Side-chain changes in a minibinder against a nucleoside 2-deoxyribosyltransferase domain

The target is a nucleoside 2-deoxyribosyltransferase domain-containing protein from Streptomycetaceae. Its site consists of helical segments and neighboring loops, with both nonpolar and polar side chains.

Target sequence, possibly one domain of the full protein: MNLRYVEAPQPYERDGRPAVFLAGATVGCPDWQSDAVDLLATAGFDGTVLNPRPSRNPTTDPYLAWQPFGWQDRNIRRTDVVLFWNPIGHVRVHDCYEAGLFAPYGGTVVVGCDPADPVQRANRVLLASLMPWLPVAETLADTVAAALAALATPAHAHR

Starting binder, a helical design of 77 residues: MQELMDEIEEKIKSLDEDEAYKYLYSRKDEIKEKMSELLKENGVENSEEIEEVIEDWFFSFVVFFYRLHKLNKEKNQ

Backbone model:
Amino acid sequence: MNLRYVEAPQPYERDGRPAVFLAGATVGCPDWQSDAVDLLATAGFDGTVLNPRPSRNPTTDPYLAWQPFGWQDRNIRRTDVVLFWNPIGHVRVHDCYEAGLFAPYGGTVVVGCDPADPVQRANRVLLASLMPWLPVAETLADTVAAALAALATPAHAHR
Amino acid sequence: MQELMDEIEEKIKSLDEDEAYKYLYSRKDEIKEKMSELLKENGVENSEEIEEVIEDWFFSFVVFFYRLHKLNKEKNQ
């Protein structure tokens, strides 16, 4: 069990192992990114998890808050799976739709939406229409499981 | 909805960035109406909060197509 954890703004270069990017809400929502890392570690994930969300001591400088966007844009292209989780209280899902752009670069997207939030029901309907090939999981644990399943599936995108 | 998105994607391939942006915004009302119809058909009634969701999804299309243009330029270098 050899999980490598990389958190923005730490530099990242690929090391030949699979990489998962934790995309989605970082403000005004539970720290689901930490839960996702724990789930990956418990599952024995042997690879890198990239977290764009500031850790336990985040900066309060609003201009430094822009650094994660550059870091995210640069590093999301270097991952094998982009995991989107949409927790309670989060309205915006634009990042998971936009991450579908990285499918031409060989990336795979997995998506989950917390069904306890009525706004997430609307997001699920729109995702189902826009990306009908993309299953939408209902729990973070199932979303993590989908990411691991995607990494186990040979696809031309991983070549 | 997918047919609408496929049509837009195909069209913007032939446009420069400014023309693609204008084209996408020229279809803003159509895109938002399509989203509203889908939500209503699935039991999601309109509200102030749902209208914000629809507006945010439209801005997601704008960012999506902007990034698509950027990625295509990078591929063609």

All structures and effects here are computed rather than measured, and come from comparing predicted interfaces. Each round makes substitutions in the parent, the best binder so far, and is judged against it.

1. The first round changes S to L at position 60 and F to A at position 61, both in the binder's third helix. S60 lies against target H94, and F61 against target Y97 and L130. The design ranks level with the parent, which stays. L60 extends to target Y97 and F102, while A61 has no steady partner, so a nonpolar gain may offset a loss.

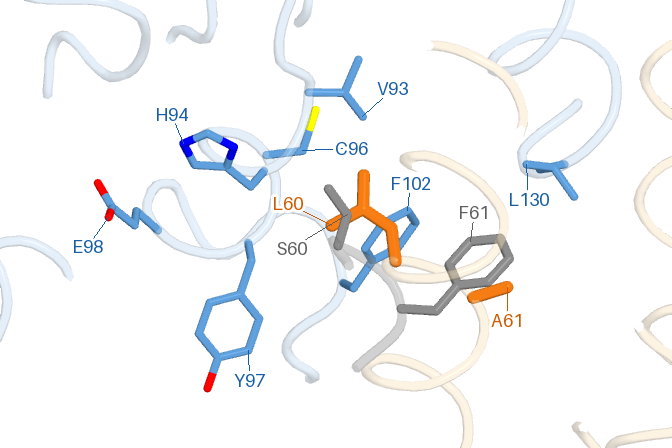
S to L at position 60 and F to A at position 61 (old side chains gray, new ones orange), with target residues including H94, Y97 and L130 in blue. The close-ups each come from a single predicted structure, whose polar contacts are dashed; the discussion ignores those that don't recur across predictions.

2. Q to T at position 2, in the first helix, comes with F to Q at position 64. Q2 grazes the target around S129, and F64 rests on target Y97 and L101. The calculation has no preference, so neither is kept. T2 hydrogen-bonds to the target's S129 backbone and Q64 meets target F102, perhaps making up for a lost salt bridge between binder R67 and target E98.

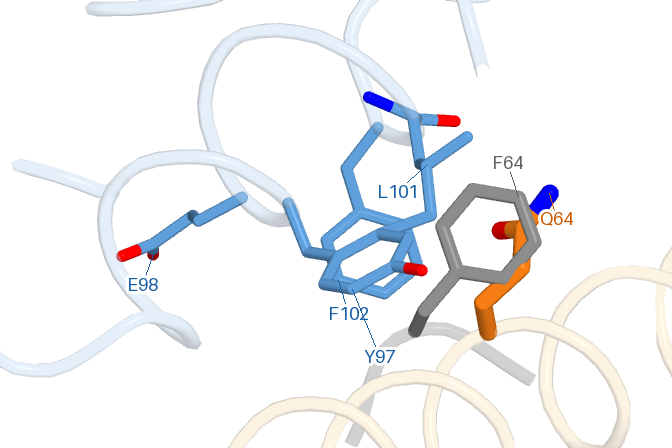
F to Q at position 64, with target Y97, L101 and F102.

3. F to L at position 64 alone replaces the ring that touches target Y97 and L101. The ranking holds steady and the parent remains. L64 also settles against target F102, suggesting that this parent does not need an aromatic ring here.

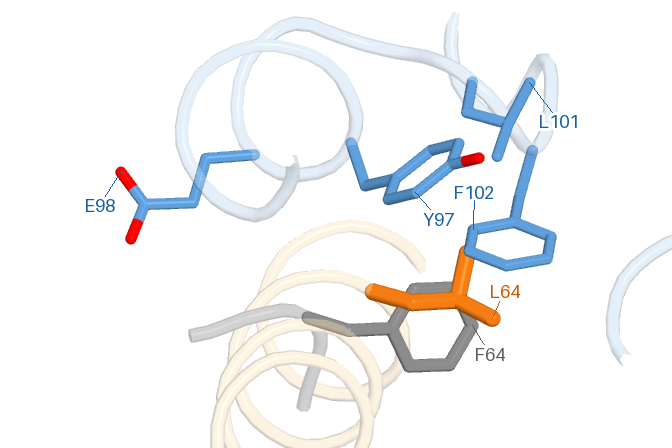
F to L at position 64, beside target Y97, L101 and F102.

4. This round pairs E to F at position 49 with F to N at position 61. E49 touches target V119, and F61 touches target Y97 and L130. The modelled interface deteriorates, and both are dropped. F49 finds no new partner, while N61 only brushes target L130. Losing nonpolar contact at 61 without compensation may be the cost, although the substitutions are not separated.

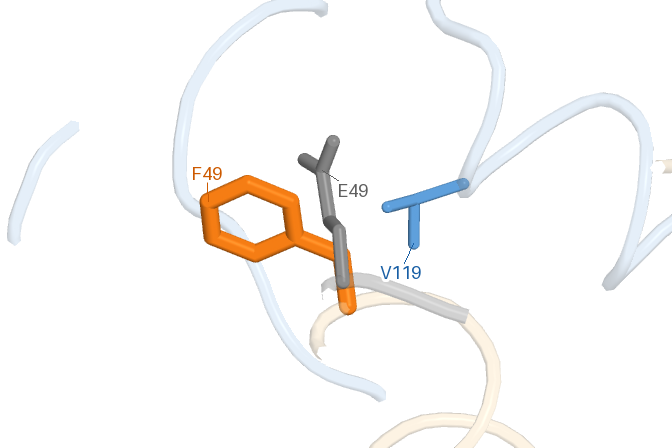
E to F at position 49, with target V119.

5. Next come F to H at position 59 and V to Q at position 63. F59 has no steady contact, and V63 lies against target E98. The pair ranks higher and becomes the parent. Q63 stays on target E98, H59 approaches it, and binder Q2 gains hydrogen bonds to the target backbone at S129 and L130, though the R67 salt bridge goes. Polar side chains plausibly suit this acidic neighbor better than greasy ones.

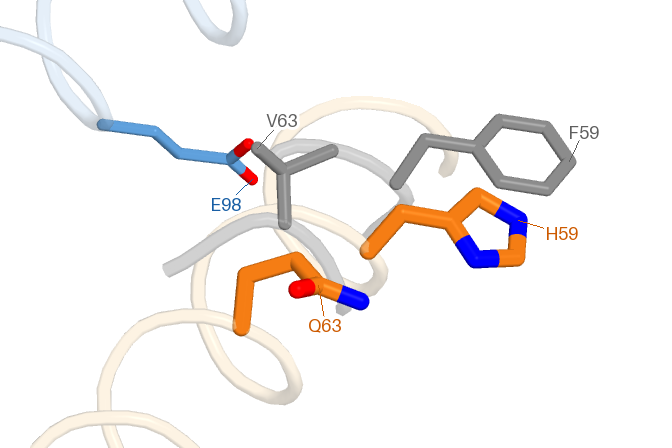
F to H at position 59 and V to Q at position 63, near target E98.

6. In the second helix, L to A at position 39 accompanies N to D at position 42. L39 covers target A122, V125 and L126, and N42 touches target V125. The calculation strongly disfavors the pair, which is discarded. A39 hardly reaches the target, while D42 keeps its contact. The lost leucine packing, a new charge beside a nonpolar residue, or both could be responsible.

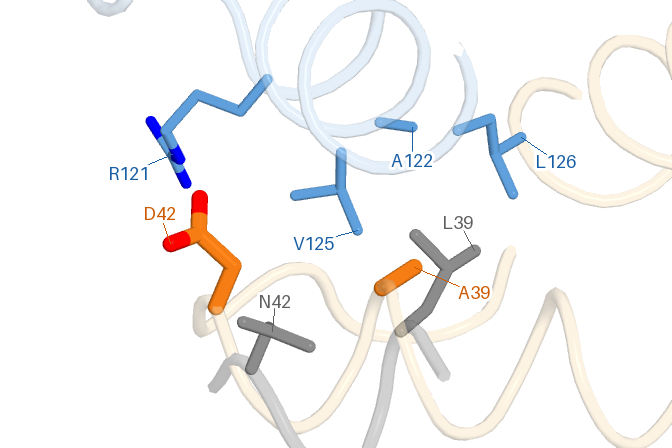
L to A at position 39 and N to D at position 42, with target A122, V125 and L126.

7. N to R at position 42 is combined with W to F at position 57. N42 sits by target V125, while W57 spans target V93, Y97, L126, L127 and L130 and hydrogen-bonds to target N123. The design ranks far lower and is set aside. The model cannot place the binder reliably, so no new contacts can be read. Phenylalanine cannot make that hydrogen bond, but the arginine may matter too.

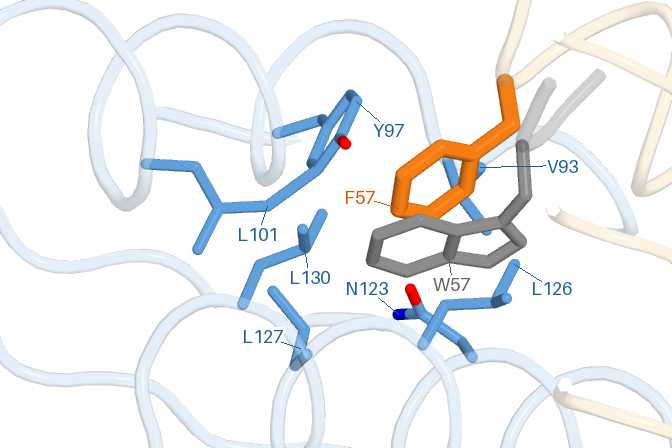
W to F at position 57, with target Y97, N123, L126 and L130.

8. The substitutions are M to K at position 5 and I to V at position 50. M5 leans on target L130, and I50 skims target P118 and A122. Little changes in the ranking, and the parent stands. V50 has no steady contact, and K5 hydrogen-bonds to the target's L130 backbone as binder Q2 loses its backbone bonds, possibly an even exchange.

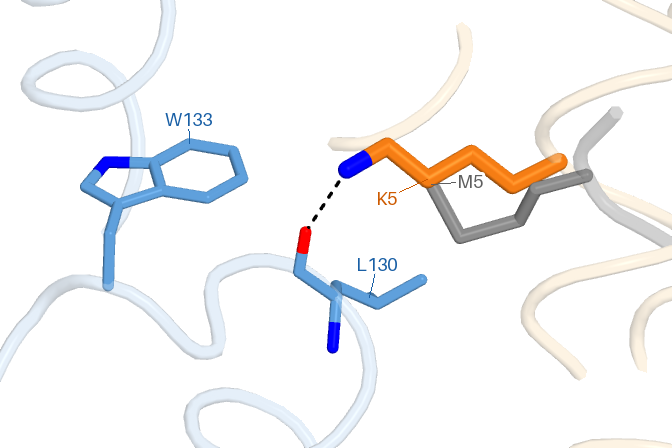
M to K at position 5, with target L130 and W133.

9. N to A at position 42 joins S to T at position 60. N42 contacts target V125, while S60 now touches target H94 and hydrogen-bonds to target E98. The calculation is indifferent, so neither carries forward. A42 still reaches target V125, and T60 moves to target Y97. The amide at 42 appears dispensable.

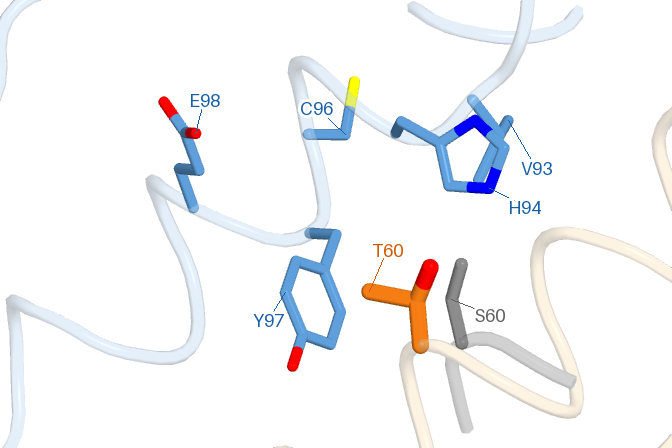
S to T at position 60, among target H94, Y97 and E98.

10. M to L at position 5 is tried with V to R at position 53, whose original residues touch target L130 and V119 respectively. This version ranks lower and is not kept. Both contacts persist, and R53 adds a hydrogen bond to the target's V91 backbone. However, binder Q2 loses its backbone bonds and binder W57 leaves target L127, which may outweigh the gain.

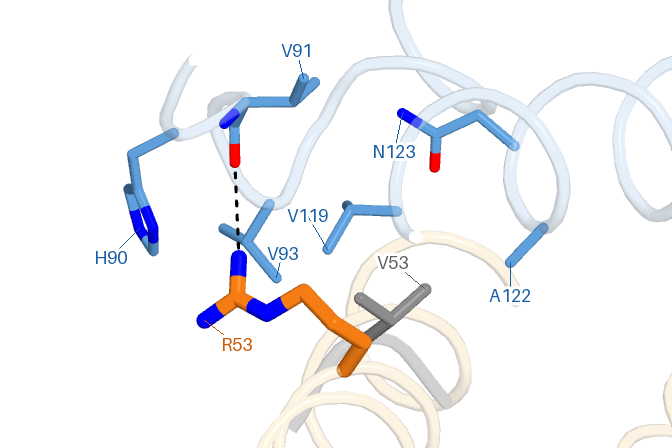
V to R at position 53, with target V91 and V119.

11. L to I at position 71 alters a residue late in the third helix that touches target P104. The modelled interface is about as good as before, and the parent stays. I71 contacts target Y105 instead, apparently an equivalent trade at the edge of the site.

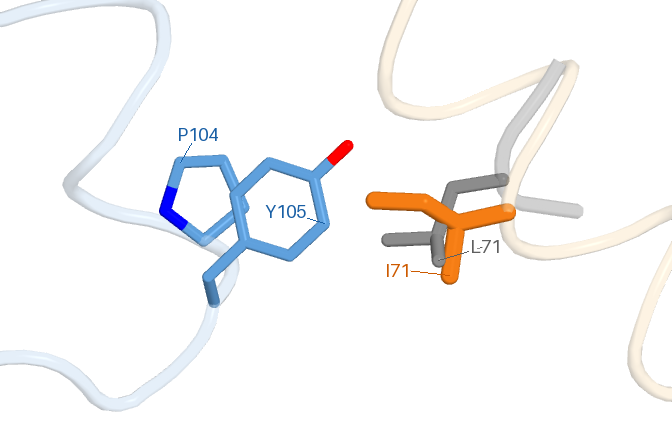
L to I at position 71, beside target P104 and Y105.

12. W to D at position 57 replaces the indole that spans the target's nonpolar patch and bonds to its N123. The modelled interface deteriorates sharply, and the substitution is rejected. The binder shifts, and D57 retains only target L126. A carboxylate is probably costly to bury here, and it does not preserve the hydrogen bond.

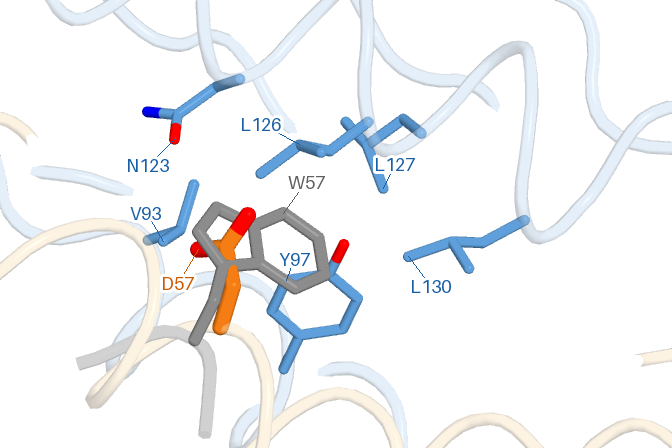
W to D at position 57, with target N123, L126, L127 and L130.

13. L to I at position 38 goes with S to V at position 60. L38 lightly touches target V125 and S129, while S60 engages target H94 and E98. The modelled interface improves, making this the parent. I38 sits against target S129 and V60 against target C96 and Y97, while binder F64 gains target P104. Closer nonpolar packing is a likely reason, though neither substitution is tested alone.

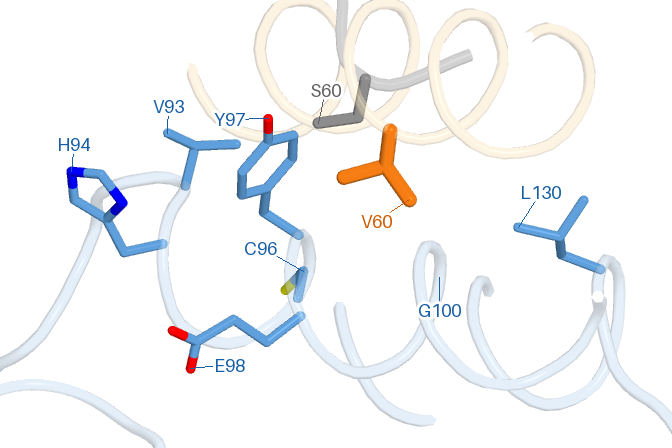
S to V at position 60, with target H94, C96, Y97 and E98.

14. Q to E at position 2 is paired with F to T at position 64. Q2 hydrogen-bonds to the target's S129 backbone, and F64 now lies against target P104 and W133. The calculation disfavors this design, so the parent is retained. The binder shifts, E2 loses steady contact, and T64 touches target L101. Glutamate cannot replace glutamine as a donor and threonine has little reach, so either may contribute.

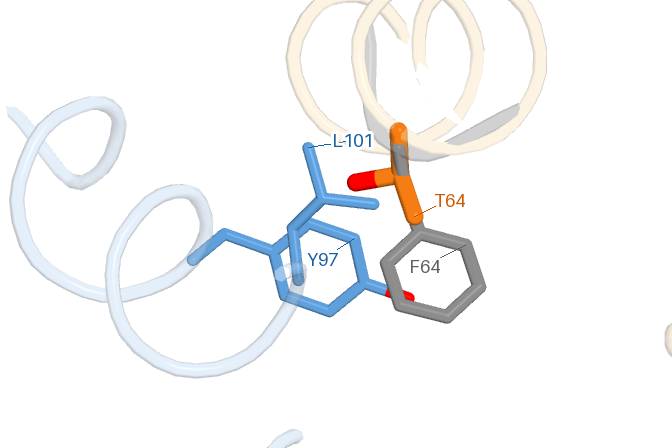
F to T at position 64, with target Y97 and L101 and the old binder laid onto the new pose.

15. This round makes R to H at position 67 and L to K at position 71. Both original residues touch target P104 and Y105. R67 also contacts target L101, hydrogen-bonds to target Y105 and sits near the like-charged target R77. The two designs rank alike, and the parent continues. H67 keeps target L101 and Y105, while K71 makes only glancing contact. Relief of charge repulsion at 67 may balance the lost interactions.

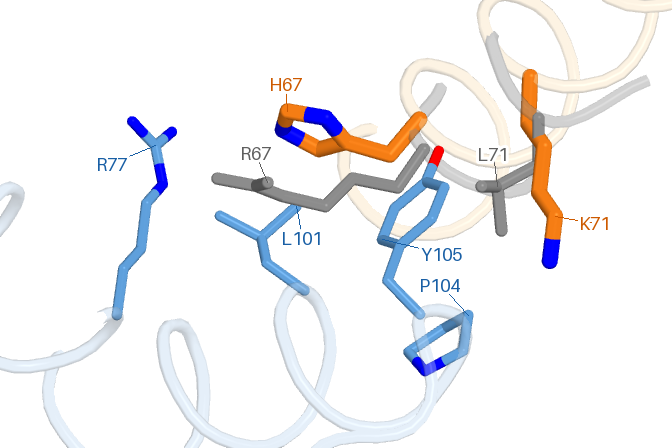
R to H at position 67 and L to K at position 71, with target R77, L101, P104 and Y105.

16. W to N at position 57 replaces a ring now touching target C96, L126, L127 and L130 and hydrogen-bonded to target N123. The calculation favors it, and it becomes the parent. N57 keeps that bond and target L126, while binder D56 gains hydrogen bonds to the side chain and backbone of target H94. A neutral hydrogen-bonding group seems to matter more than bulk, which fits the phenylalanine and aspartate results, although those arose in an earlier parent.

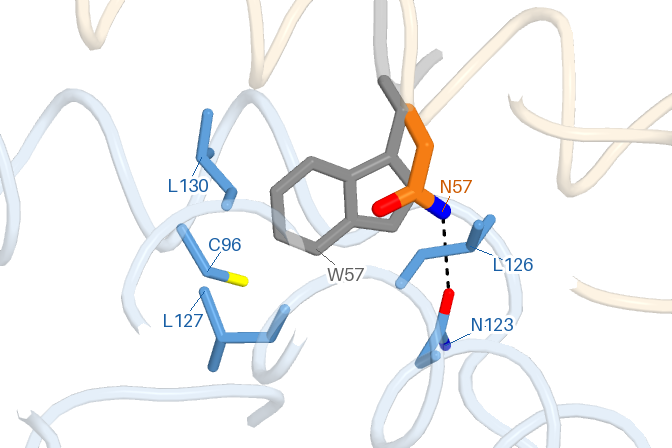
W to N at position 57, with target C96, N123, L126 and L130.

17. Q to R at position 63 accompanies R to L at position 67. Q63 hydrogen-bonds to the target backbone at H94, and R67 does so at L101 and A103. The design ranks lower, and both are dropped. R63 bonds to target Y97 instead, L67 merely rests on target L101, and binder D56 loses its bond to the target's H94 side chain. Giving up these polar contacts probably explains the decline.

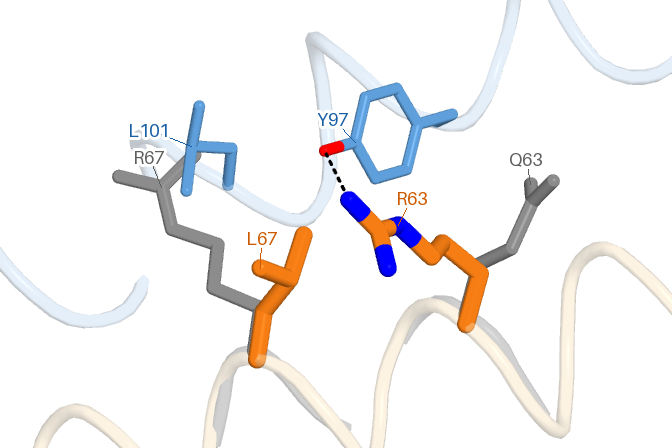
Q to R at position 63 and R to L at position 67, with target Y97 and L101 and the old binder laid onto the new pose.

The best design comes from round 16 and carries I38, N57, H59, V60 and Q63. It ranks far higher than the start, and its interface is predicted with confidence.

Final sequence: MQELMDEIEEKIKSLDEDEAYKYLYSRKDEIKEKMSEILKENGVENSEEIEEVIEDNFHVFVQFFYRLHKLNKEKNQ

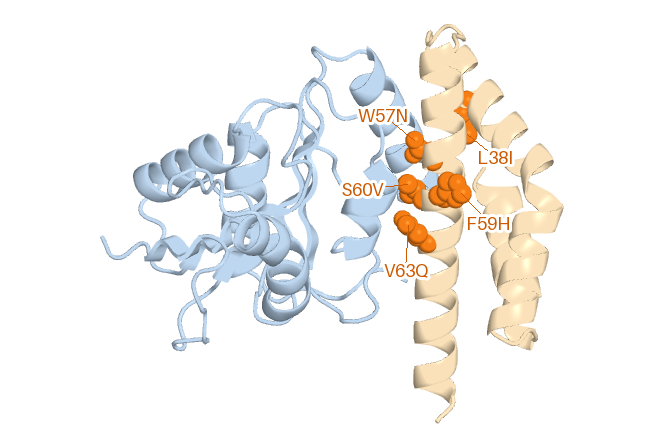
The final complex, with the target pale blue, the binder pale orange and the side chains that differ from the start as orange spheres.

Against this target, the predictions favor nonpolar cover of the helix running from A122 to L130, supplied by binder M35, I38, L39 and F61. Binder V60 and F64 extend that cover to target Y97, F102 and W133. The clearest single preference is at binder position 57, for a small, neutral residue that hydrogen-bonds to target N123. Binder D56, Q63 and R67 add hydrogen bonds to the target backbone around H94 and L101, and polar H59 lies beside target H94. Binder position 71 appears tolerant.

The predictions argue most directly against aspartate at 57. On the weaker evidence of paired substitutions, they also discourage charge at 42, shrinking L39, arginine at 53, small polar residues at 61 or 64, and replacing Q63 and R67 together.